# Substitutions in an antibody Fv modelled against an ASCH domain-containing protein

The target, an ASCH domain-containing protein from the TACK group: MPTFLAKKEVFIWLMQGKKTIDVRKGNPQRGGTIQFICGPHRLLLRVVETQSGRLSDVIRPDNFRQVIPSATSVDDAVAYLRRIYGVYDGVFTAYTVAP

The starting Fv: VH: QVQLPESGPRLVKPSETLSLTCSVSGEIYSLSVHIDTWIRQHPGKGLEWIGNIYYNGNPLYSPSLKTRLTISIDTSKNQFYLRLNSATAADTAVYYCARLLWDLKRNTNDIIYKQVWGQGTTVTVSS VL: DIVMTQSPLSLPVTPGEPASISCRSSQSLDDNDDYDYLDWYLQKPGQSPQLLIYLGSNRASGVPDRFSGSGSGTYFTLKISRVEAEDVGVYYCMQDLSSPPTFGQGTKVEIK

Folding the sequences together gives this model.
């Protein structure tokens, strides 16, 4: 079961169900459930599917709001993730999650 | 007005189960993230977190109590519960329930905390 | 467990004067995500606790602007710019970075 840290606002989006896609560096980690952690708080979500590729492959016009609910465009969602991941230009995995 | 009265037996014999109900009235919470929390306060002492339960039914327990502790929720009754098995005199305290609400301000995504607390109920564990 | 140490434990105040309470944690409460996981509560006599400040410096809804929180890392301060009679009670800091969440010992604020 992969364990992912989420800053407070990301954790709130996941709990609200507004964020249903979580994008991480690297190839897919194995497991049917992800544990998201913020401080002492934990949220378990099922992995529905995964998609891997470059950042521009996994964030699209049809899904960017499920990745970053506050984003107004694909570019806005990418910029949000670049603040977290920097200039890393390798594989990203998008995890689609559900309760 | 949102209210969270705690209810349950106020006198518990040693080795028996301390059992409390928190009833939430005055608000429909399906539109907000909420975390339902138990906190206690021993006589003349400060606050101690016991545990919480998320609106999806997942609990989180204080490590010192977790072997004796069950927290559960019934969303259809808008209630959440505390059960503490094998009570001892050390469990004598005022028990509070609280509902924590986390949200994000629409335009800025600034984080907003809101909380509503019960009035507290004294539970005495004594033979 | 993260230990939270408050100072002073007793704070007699004169209405209209400023007051300051400090809280020190045994570990940094900054998780490198732009938040300090430190909250402040007030428990007025005979009442349940109420949230004053969350995530280091954010005032909770309905809390007067005479209350402010500051600090980072392991050292945090709650300030009341001008104490009022209704501000008496016990103030607690609490960390929300690590399980279990833990409270300071409390600071009792009284009118002298």
């Amino acid at each position: 079961m992969p364990t992912f840290l989420a800053k407070k606002e990301v954790f709130i989006w996941l709990m609200q169900g507004k964020k249903t896609i979580d994008v991480r560096k690297g190839n897919p980690q194995r497991g049917g459930t992800i544990q998201f952690i913020c401080g002492p708080h934990r949220l378990l979500l099922r992995v529905v599917e995964t998609q891997s590729g470059r950042l521009s492959d996994v964030i699209r016009p049809d899904n960017f709001r499920q990745v970053i609910p506050s984003a107004t465009s694909v570019d806005d969602a990418v910029a949000y993730l670049r603040r977290i991941y920097g200039v890393y230009d390798g594989v990203f995995t998008a995890y689609t999650v559900a309760p | 007005q949102v209210q969270l009265p705690e209810s349950g037996p106020r006198l518990v014999k040693p080795s028996e189960t301390l059992s409390l109900t928190c009833s939430v009235s005055g608000e429909i919470y399906s539109l907000s993230v909420h975390i339902d929390t138990w906190i206690r306060q021993h006589p003349g002492k400060g606050l101690e977190w016991i545990g919480n339960i998320y609106y999806n039914g997942n609990p989180l327990y204080s490590p010192s109590l977790k072997t004796r502790l069950t927290i559960s929720i019934d969303t259809s009754k808008n209630q959440f519960y505390l059960r503490l098995n094998s009570a001892t005199a050390a469990d004598t305290a005022v028990y509070y329930c609280a509902r924590l609400l986390w949200d994000l301000k629409r335009n800025t995504n600034d984080i907003i905390y809101k909380q509503v607390w019960g009035q507290g109920t004294t539970v005495t564990v004594s033979s | 467990d993260i230990v939270m140490t408050q100072s002073p434990l007793s704070l007699p105040v004169t209405p209209g004067e400023p007051a300051s309470i400090s809280c020190r944690s045994s570990q940094s409460l900054d998780d490198n995500d732009d938040y300090d996981y430190l909250d402040w509560y007030l428990q007025k006599p005979g009442q349940s606790p109420q949230l004053l400040i969350y995530l280091g410096s954010n005032r909770a809804s309905g809390v007067p602007d005479r209350f402010s929180g500051s600090g980072s890392g392991t050292y945090f301060t709650l300030k009341i710019s001008r104490v009022e009679a209704e501000d008496v009670g016990v103030y607690y800091c609490m960390q929300d970075l690590s399980s279990p969440p833990t409270f300071g010992q409390g600071t009792k604020v009284e009118i002298k």

The site joins a helical face of the target, bearing Lys8, Ile12, Met15 and Gln16, to a neighbouring stretch from Cys38 to His41. VH covers much of the helix, while VL meets Lys8 and the region around Pro40. Antibody residues are marked VH or VL, unmarked residues belong to the target, and numbering is sequential along each chain.

All structures and binding effects described here are computed, and none has been measured. Each step is compared with the parent, the best design up to that point.

## The helical face and the Pro40 loop

In step 1, VH tryptophan 102 to aspartate is predicted to be very harmful. The parent's indole, in CDR-H3, lies against Lys8, Phe11, Ile12, Met15 and His41, whereas the variant cannot be placed reliably. A small carboxylate probably cannot cover this largely nonpolar surface and is costly to bury there.

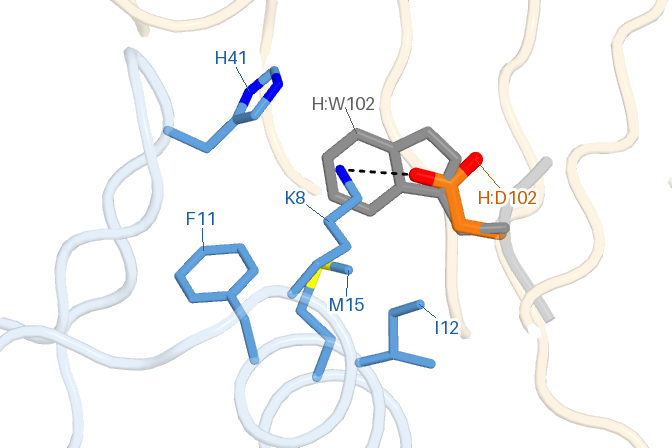
VH tryptophan 102 to aspartate beside Lys8, Phe11, Ile12, Met15 and His41, with the old side chain gray, the new one orange and target residues blue. Only one of the repeated predictions is pictured each time, with dashes for its possible hydrogen bonds; the text counts only contacts that most of the models share.

Step 2 combines VH asparagine 52 to aspartate with VH tyrosine 55 to asparagine, and predicted binding is greatly reduced. In the parent's CDR-H2, VH Asn52 grazes His41, while VH Tyr55 rests on Met15 and hydrogen-bonds to its backbone. The variant has no dependable pose. Asparagine may lack the necessary reach, although the added charge could also contribute.

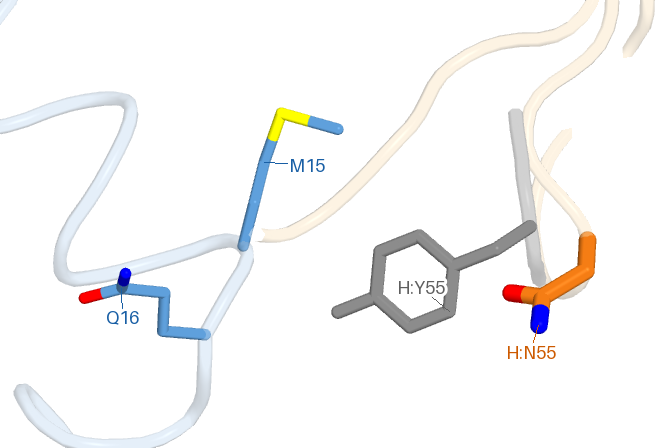
VH tyrosine 55 to asparagine near Met15 and Gln16, with the variant overlaid on the parent's pose.

With VL leucine 97 to arginine, step 3 is predicted to bind more tightly and becomes the parent. Both side chains only brush Gly39 and Pro40 from CDR-L3, so the contacts do not explain the gain.

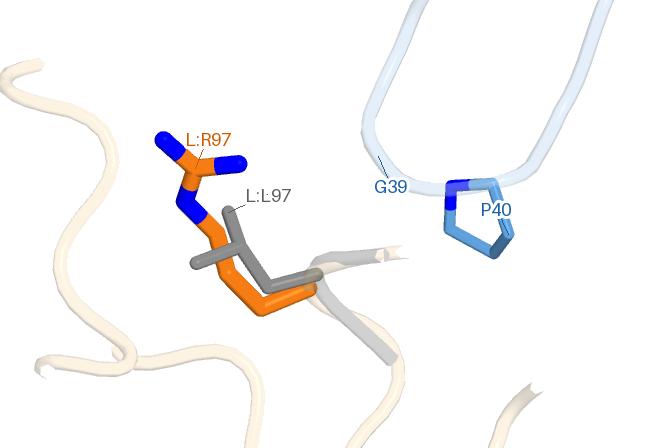
VL leucine 97 to arginine beside Gly39 and Pro40.

Step 4 introduces VH asparagine 109 to arginine, VH isoleucine 111 to leucine, VL tyrosine 37 to tryptophan and VL serine 98 to histidine, and scores far below the parent. Beforehand, VH Asn109 hydrogen-bonds to Ser70, VH Ile111 contacts Lys8 and Ile12, VL Tyr37 contacts Lys8 and Cys38, and VL Ser98 skims the Pro40 loop. Afterwards the binding mode is uncertain. Most of the replacements are larger, making crowding a possible cause.

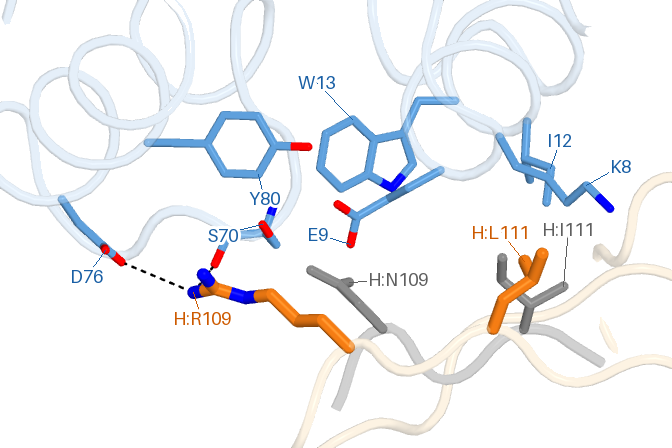
VH asparagine 109 to arginine and VH isoleucine 111 to leucine, with Lys8, Glu9, Ile12, Trp13 and Ser70 among the target residues shown.

VH isoleucine 35 to glutamine and VH leucine 60 to aspartate, in step 5, are together predicted to be strongly harmful. The original side chains make nonpolar contacts with Met15 and Pro40, respectively, and no convincing complex emerges for the variant. Polar groups probably gain too little on these surfaces to offset shedding their water.

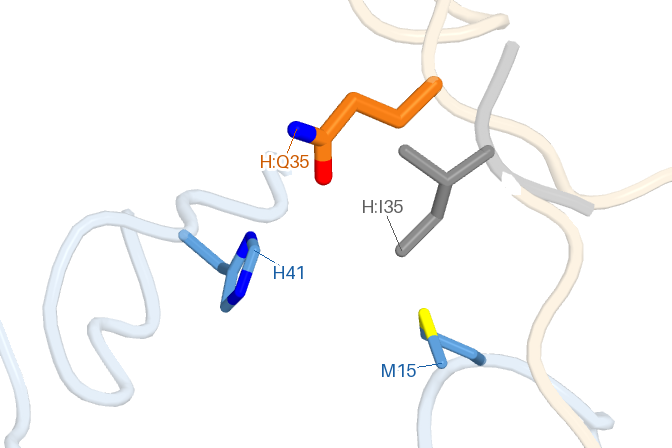
VH isoleucine 35 to glutamine near Met15 and His41.

Step 6 makes VH asparagine 52 to glycine, VH tyrosine 55 to phenylalanine, VH isoleucine 111 to lysine and VL aspartate 96 to proline, and predicted binding falls sharply. Phenylalanine lacks the hydroxyl that reaches the Met15 backbone, and proline cannot reproduce the salt bridge to Lys8 or the hydrogen bond to His41 made by VL Asp96. The new lysine also brings like charge toward Lys8. With no trustworthy pose, these explanations remain tentative.

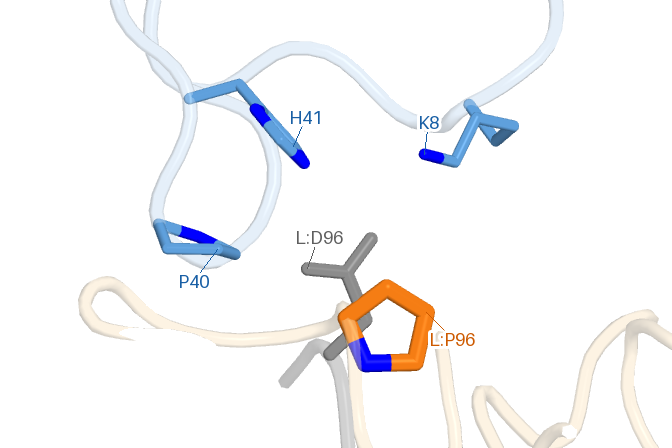
VL aspartate 96 to proline near Lys8, Pro40 and His41, with the variant overlaid on the parent's pose.

## Around Lys8, Ile12 and Met15

In step 7, VH isoleucine 111 to valine leaves predicted binding about the same and is not retained. Valine keeps the contacts with Lys8 and Ile12, suggesting that the extra carbon of isoleucine contributes little.

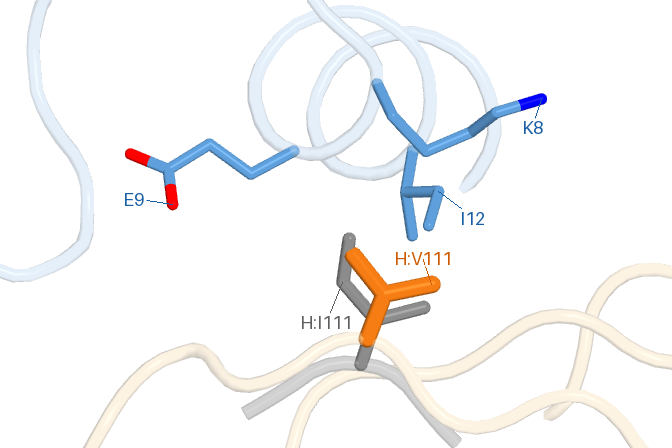
VH isoleucine 111 to valine beside Lys8, Glu9 and Ile12.

The step 8 variant, VL tyrosine 37 to valine with VL serine 99 to arginine, is predicted to bind much more weakly. The parent has an aromatic ring against Lys8 and Cys38 and a small side chain against Pro40, while the variant's placement is unresolved. Valine may leave a gap, and arginine may crowd Pro40 or repel nearby Arg42.

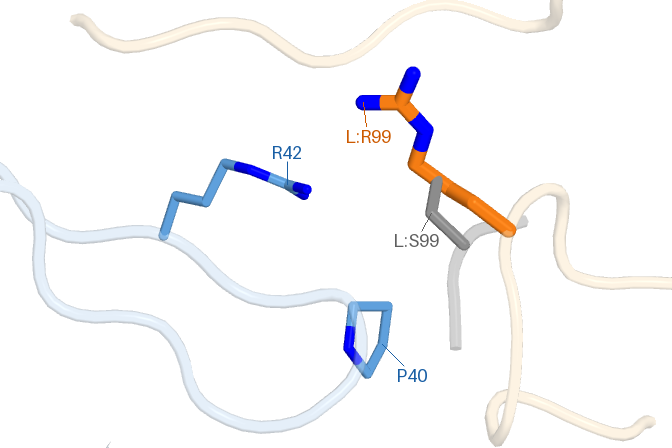
VL serine 99 to arginine near Pro40 and Arg42.

Step 9 brings together VH valine 33 to threonine, VL aspartate 33 to glycine, VL tyrosine 35 to phenylalanine and VL proline 101 to arginine, and scores well below the parent, a large loss. Threonine preserves the contacts with Met15 and Gln16. However, VL position 33 gives up Lys7 and a hydrogen bond to the Lys8 backbone, VL position 35 leaves Lys8, and VL position 101 now only grazes Pro40. The losses point toward VL without singling out a substitution.

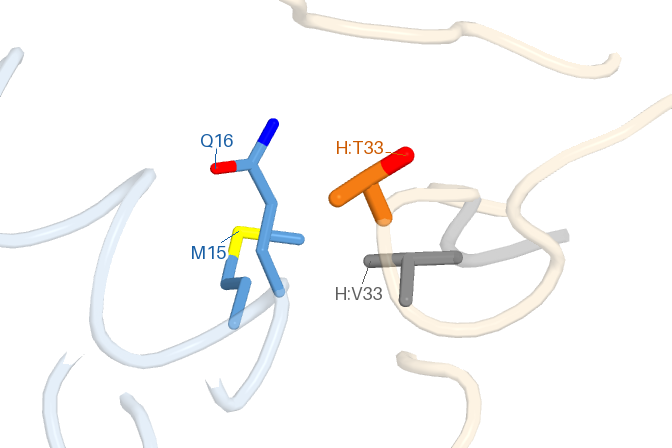
VH valine 33 to threonine beside Met15 and Gln16.

VH asparagine 58 to glutamine and VH leucine 104 to valine, in step 10, greatly improve predicted binding, and both enter the parent. The longer glutamine settles against Leu44, which asparagine scarcely reaches. Valine keeps leucine's contacts with Glu9, Ile12 and Trp13, and its compact shape may fit the helix more closely. Either substitution could supply the gain.

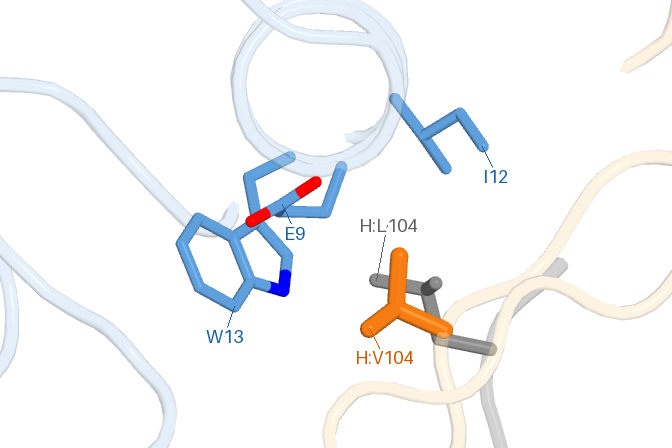
VH leucine 104 to valine beside Glu9, Ile12 and Trp13.

Step 11 comprises VH valine 33 to alanine, VH isoleucine 111 to threonine, VL tyrosine 35 to lysine and VL aspartate 96 to glycine, and is predicted to be very harmful. Alanine keeps Met15 but loses Gln16, and threonine keeps Lys8 and Ile12 but loses Glu9. Lysine forfeits the tyrosine's contact with Lys8 and its hydrogen bond to Glu9, while glycine loses the bond to His41. A new contact between VH Tyr54 and Met15 apparently cannot compensate.

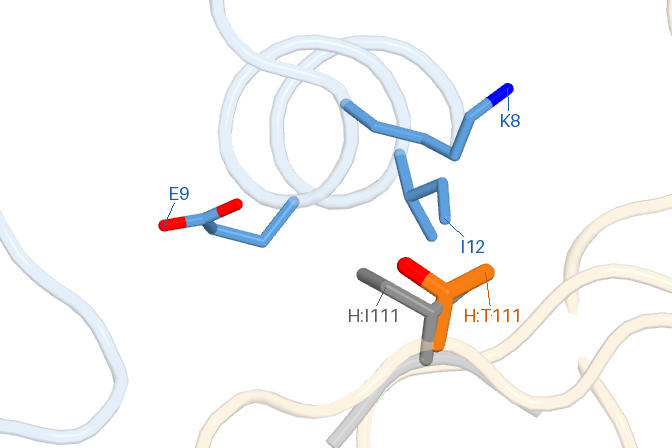
VH isoleucine 111 to threonine beside Lys8, Glu9 and Ile12.

## His41 and the surrounding contacts

For step 12, with VH asparagine 52 to isoleucine, VH leucine 60 to arginine, VH tyrosine 113 to methionine and VL aspartate 96 to valine, predicted binding is much reduced. The replacements cannot reproduce the parent's hydrogen bonds from VH Tyr113 to Lys8 and from VL Asp96 to His41, and the arginine occupies a position close to Arg42. No reliable pose is available to separate these possible causes.

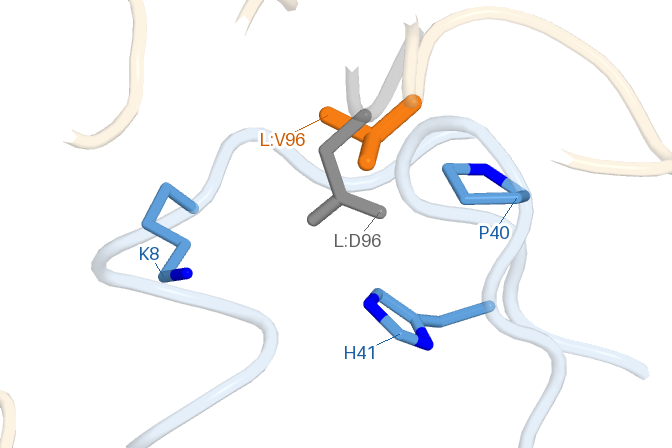
VL aspartate 96 to valine near Lys8, Pro40 and His41.

Step 13 pairs VH isoleucine 35 to glutamine with VL aspartate 33 to serine and is predicted to bind more weakly. Glutamine leaves Met15 and just brushes His41, and serine loses Lys7. Although VL Asp96 gains packing against His41, VH Trp102 loses Phe11 and His41, and VH Tyr113 no longer bonds to Lys8. The substituted positions may therefore help seat CDR-H3.

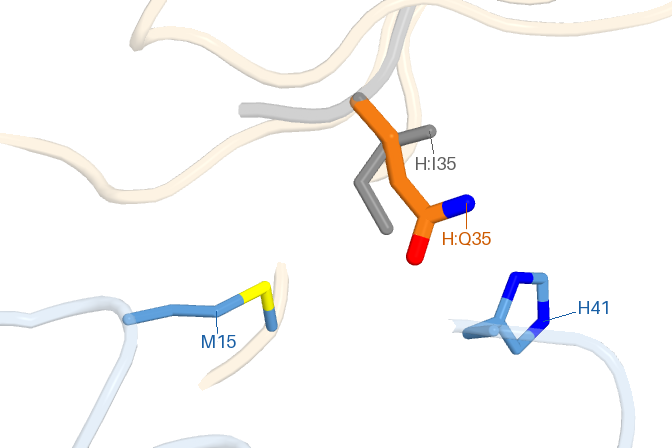
VH isoleucine 35 to glutamine beside Met15 and His41.

In step 14, VH valine 33 to threonine, VH tyrosine 55 to leucine, VL aspartate 34 to glutamate and VL leucine 55 to glycine together score below the parent. Threonine keeps only Gln16, leucine loses both tyrosine interactions with Met15, and glycine drops a faint contact with Lys8. VL position 34 stays clear of the target. VH Ile35 gains His41 and VH Asn109 bonds to Glu9, but VH Trp102 and VH Tyr113 lose the same contacts as in step 13. Reduced coverage of Met15 is a plausible shared cause.

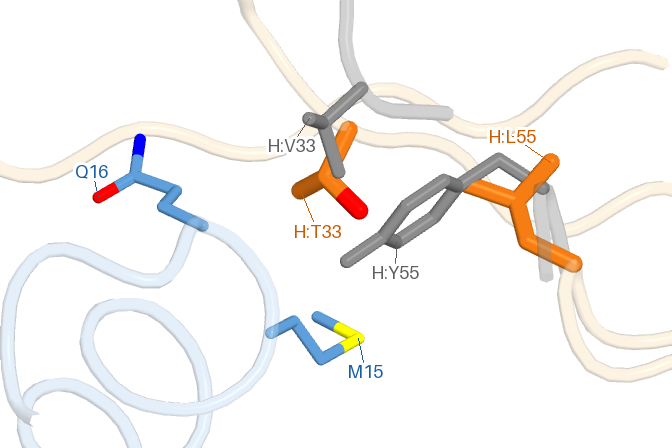
VH valine 33 to threonine and VH tyrosine 55 to leucine near Met15 and Gln16.

## The Cys38 strand and Lys8

VL aspartate 31 to phenylalanine, in step 15, is predicted to be harmless but of no clear benefit, and the parent stands. Aspartate makes no persistent contact, whereas the ring lies along Ile37, Cys38 and Gly39. VL Leu55 also closes onto Lys8, but VL Tyr35 loses its hydrogen bond to Glu9, which may offset the added packing.

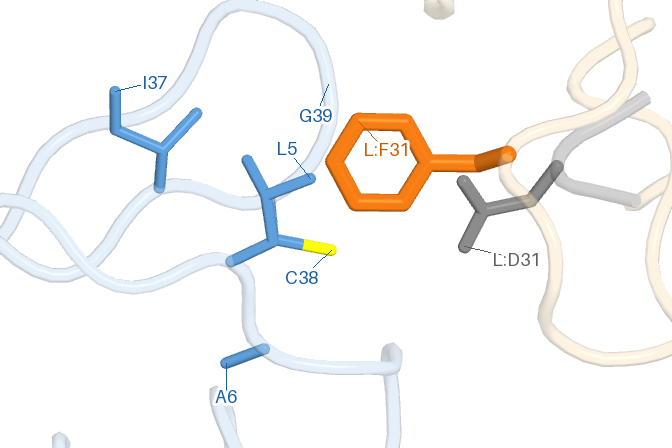
VL aspartate 31 to phenylalanine beside Leu5, Ala6, Ile37, Cys38 and Gly39.

With VH tyrosine 113 to glutamate in step 16, predicted binding is essentially unchanged, and the substitution is set aside. The hydrogen bond to Lys8 disappears, no lasting salt bridge replaces it, and VL Tyr37 also loses Lys8. These contacts seem dispensable here, perhaps because longer-range attraction to the lysine compensates.

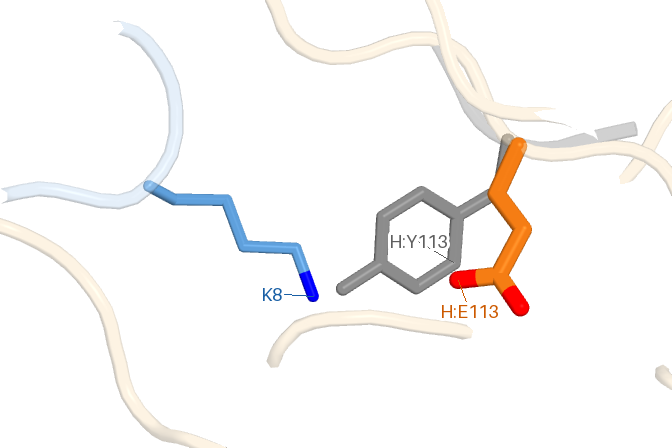
VH tyrosine 113 to glutamate near Lys8.

Step 17 combines VH leucine 31 to serine, VH isoleucine 111 to valine, VL aspartate 31 to phenylalanine and VL serine 98 to glycine. Predicted binding is improved, and all are kept. Phenylalanine again covers Ile37 through Gly39, valine retains Lys8, Glu9 and Ile12, and VL Leu55 gains Lys8. VH Gln58 loses Leu44, and VL Tyr35 its bond to Glu9. The valine and phenylalanine were each neutral alone, and the other positions have little or no target contact, so the source of the gain is unclear.

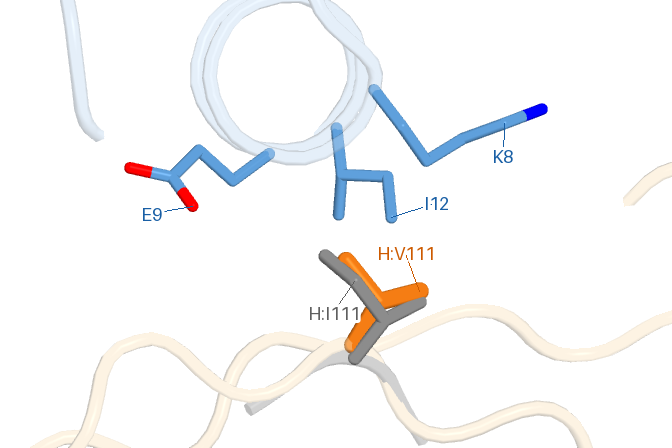
VH isoleucine 111 to valine beside Lys8, Glu9 and Ile12.

## The resulting interface

The step 17 design is the best overall, with a confidently modelled interface and predicted binding far above that of the starting Fv. It carries VH Ser31, Gln58, Val104 and Val111, together with VL Phe31, Arg97 and Gly98.

The final Fv: VH: QVQLPESGPRLVKPSETLSLTCSVSGEIYSSSVHIDTWIRQHPGKGLEWIGNIYYNGQPLYSPSLKTRLTISIDTSKNQFYLRLNSATAADTAVYYCARLLWDVKRNTNDVIYKQVWGQGTTVTVSS VL: DIVMTQSPLSLPVTPGEPASISCRSSQSLDFNDDYDYLDWYLQKPGQSPQLLIYLGSNRASGVPDRFSGSGSGTYFTLKISRVEAEDVGVYYCMQDRGSPPTFGQGTKVEIK

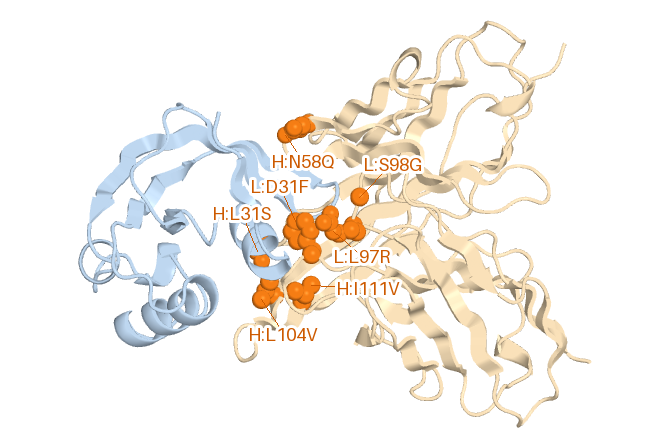
The final complex, with the target pale blue, the Fv pale orange and side chains that differ from the start as orange spheres.

The predictions favor a large aromatic at VH 102, spanning Lys8, Phe11, Ile12, Met15 and His41. This is the clearest requirement isolated by a single substitution. Compact aliphatic side chains suit VH 104 and VH 111 beside Ile12. Evidence from combined substitutions supports covering Met15 with VH Val33, Ile35 and Tyr55, whose hydroxyl also reaches the backbone.

In VL, the same kind of evidence favors Asp33 near Lys7, tyrosines at 35 and 37 around Lys8, Asp96 at His41, and small residues at 99 and 101 against Pro40. VL Arg97 helps predicted binding for reasons that remain unclear, VL 31 accommodates an aromatic ring, and VH 113 tolerates losing its hydrogen bond.

The predictions argue against placing charged or polar groups on the nonpolar patch around Ile12 and Met15, introducing long basic side chains at positions packed against Pro40, and removing several polar contacts at once.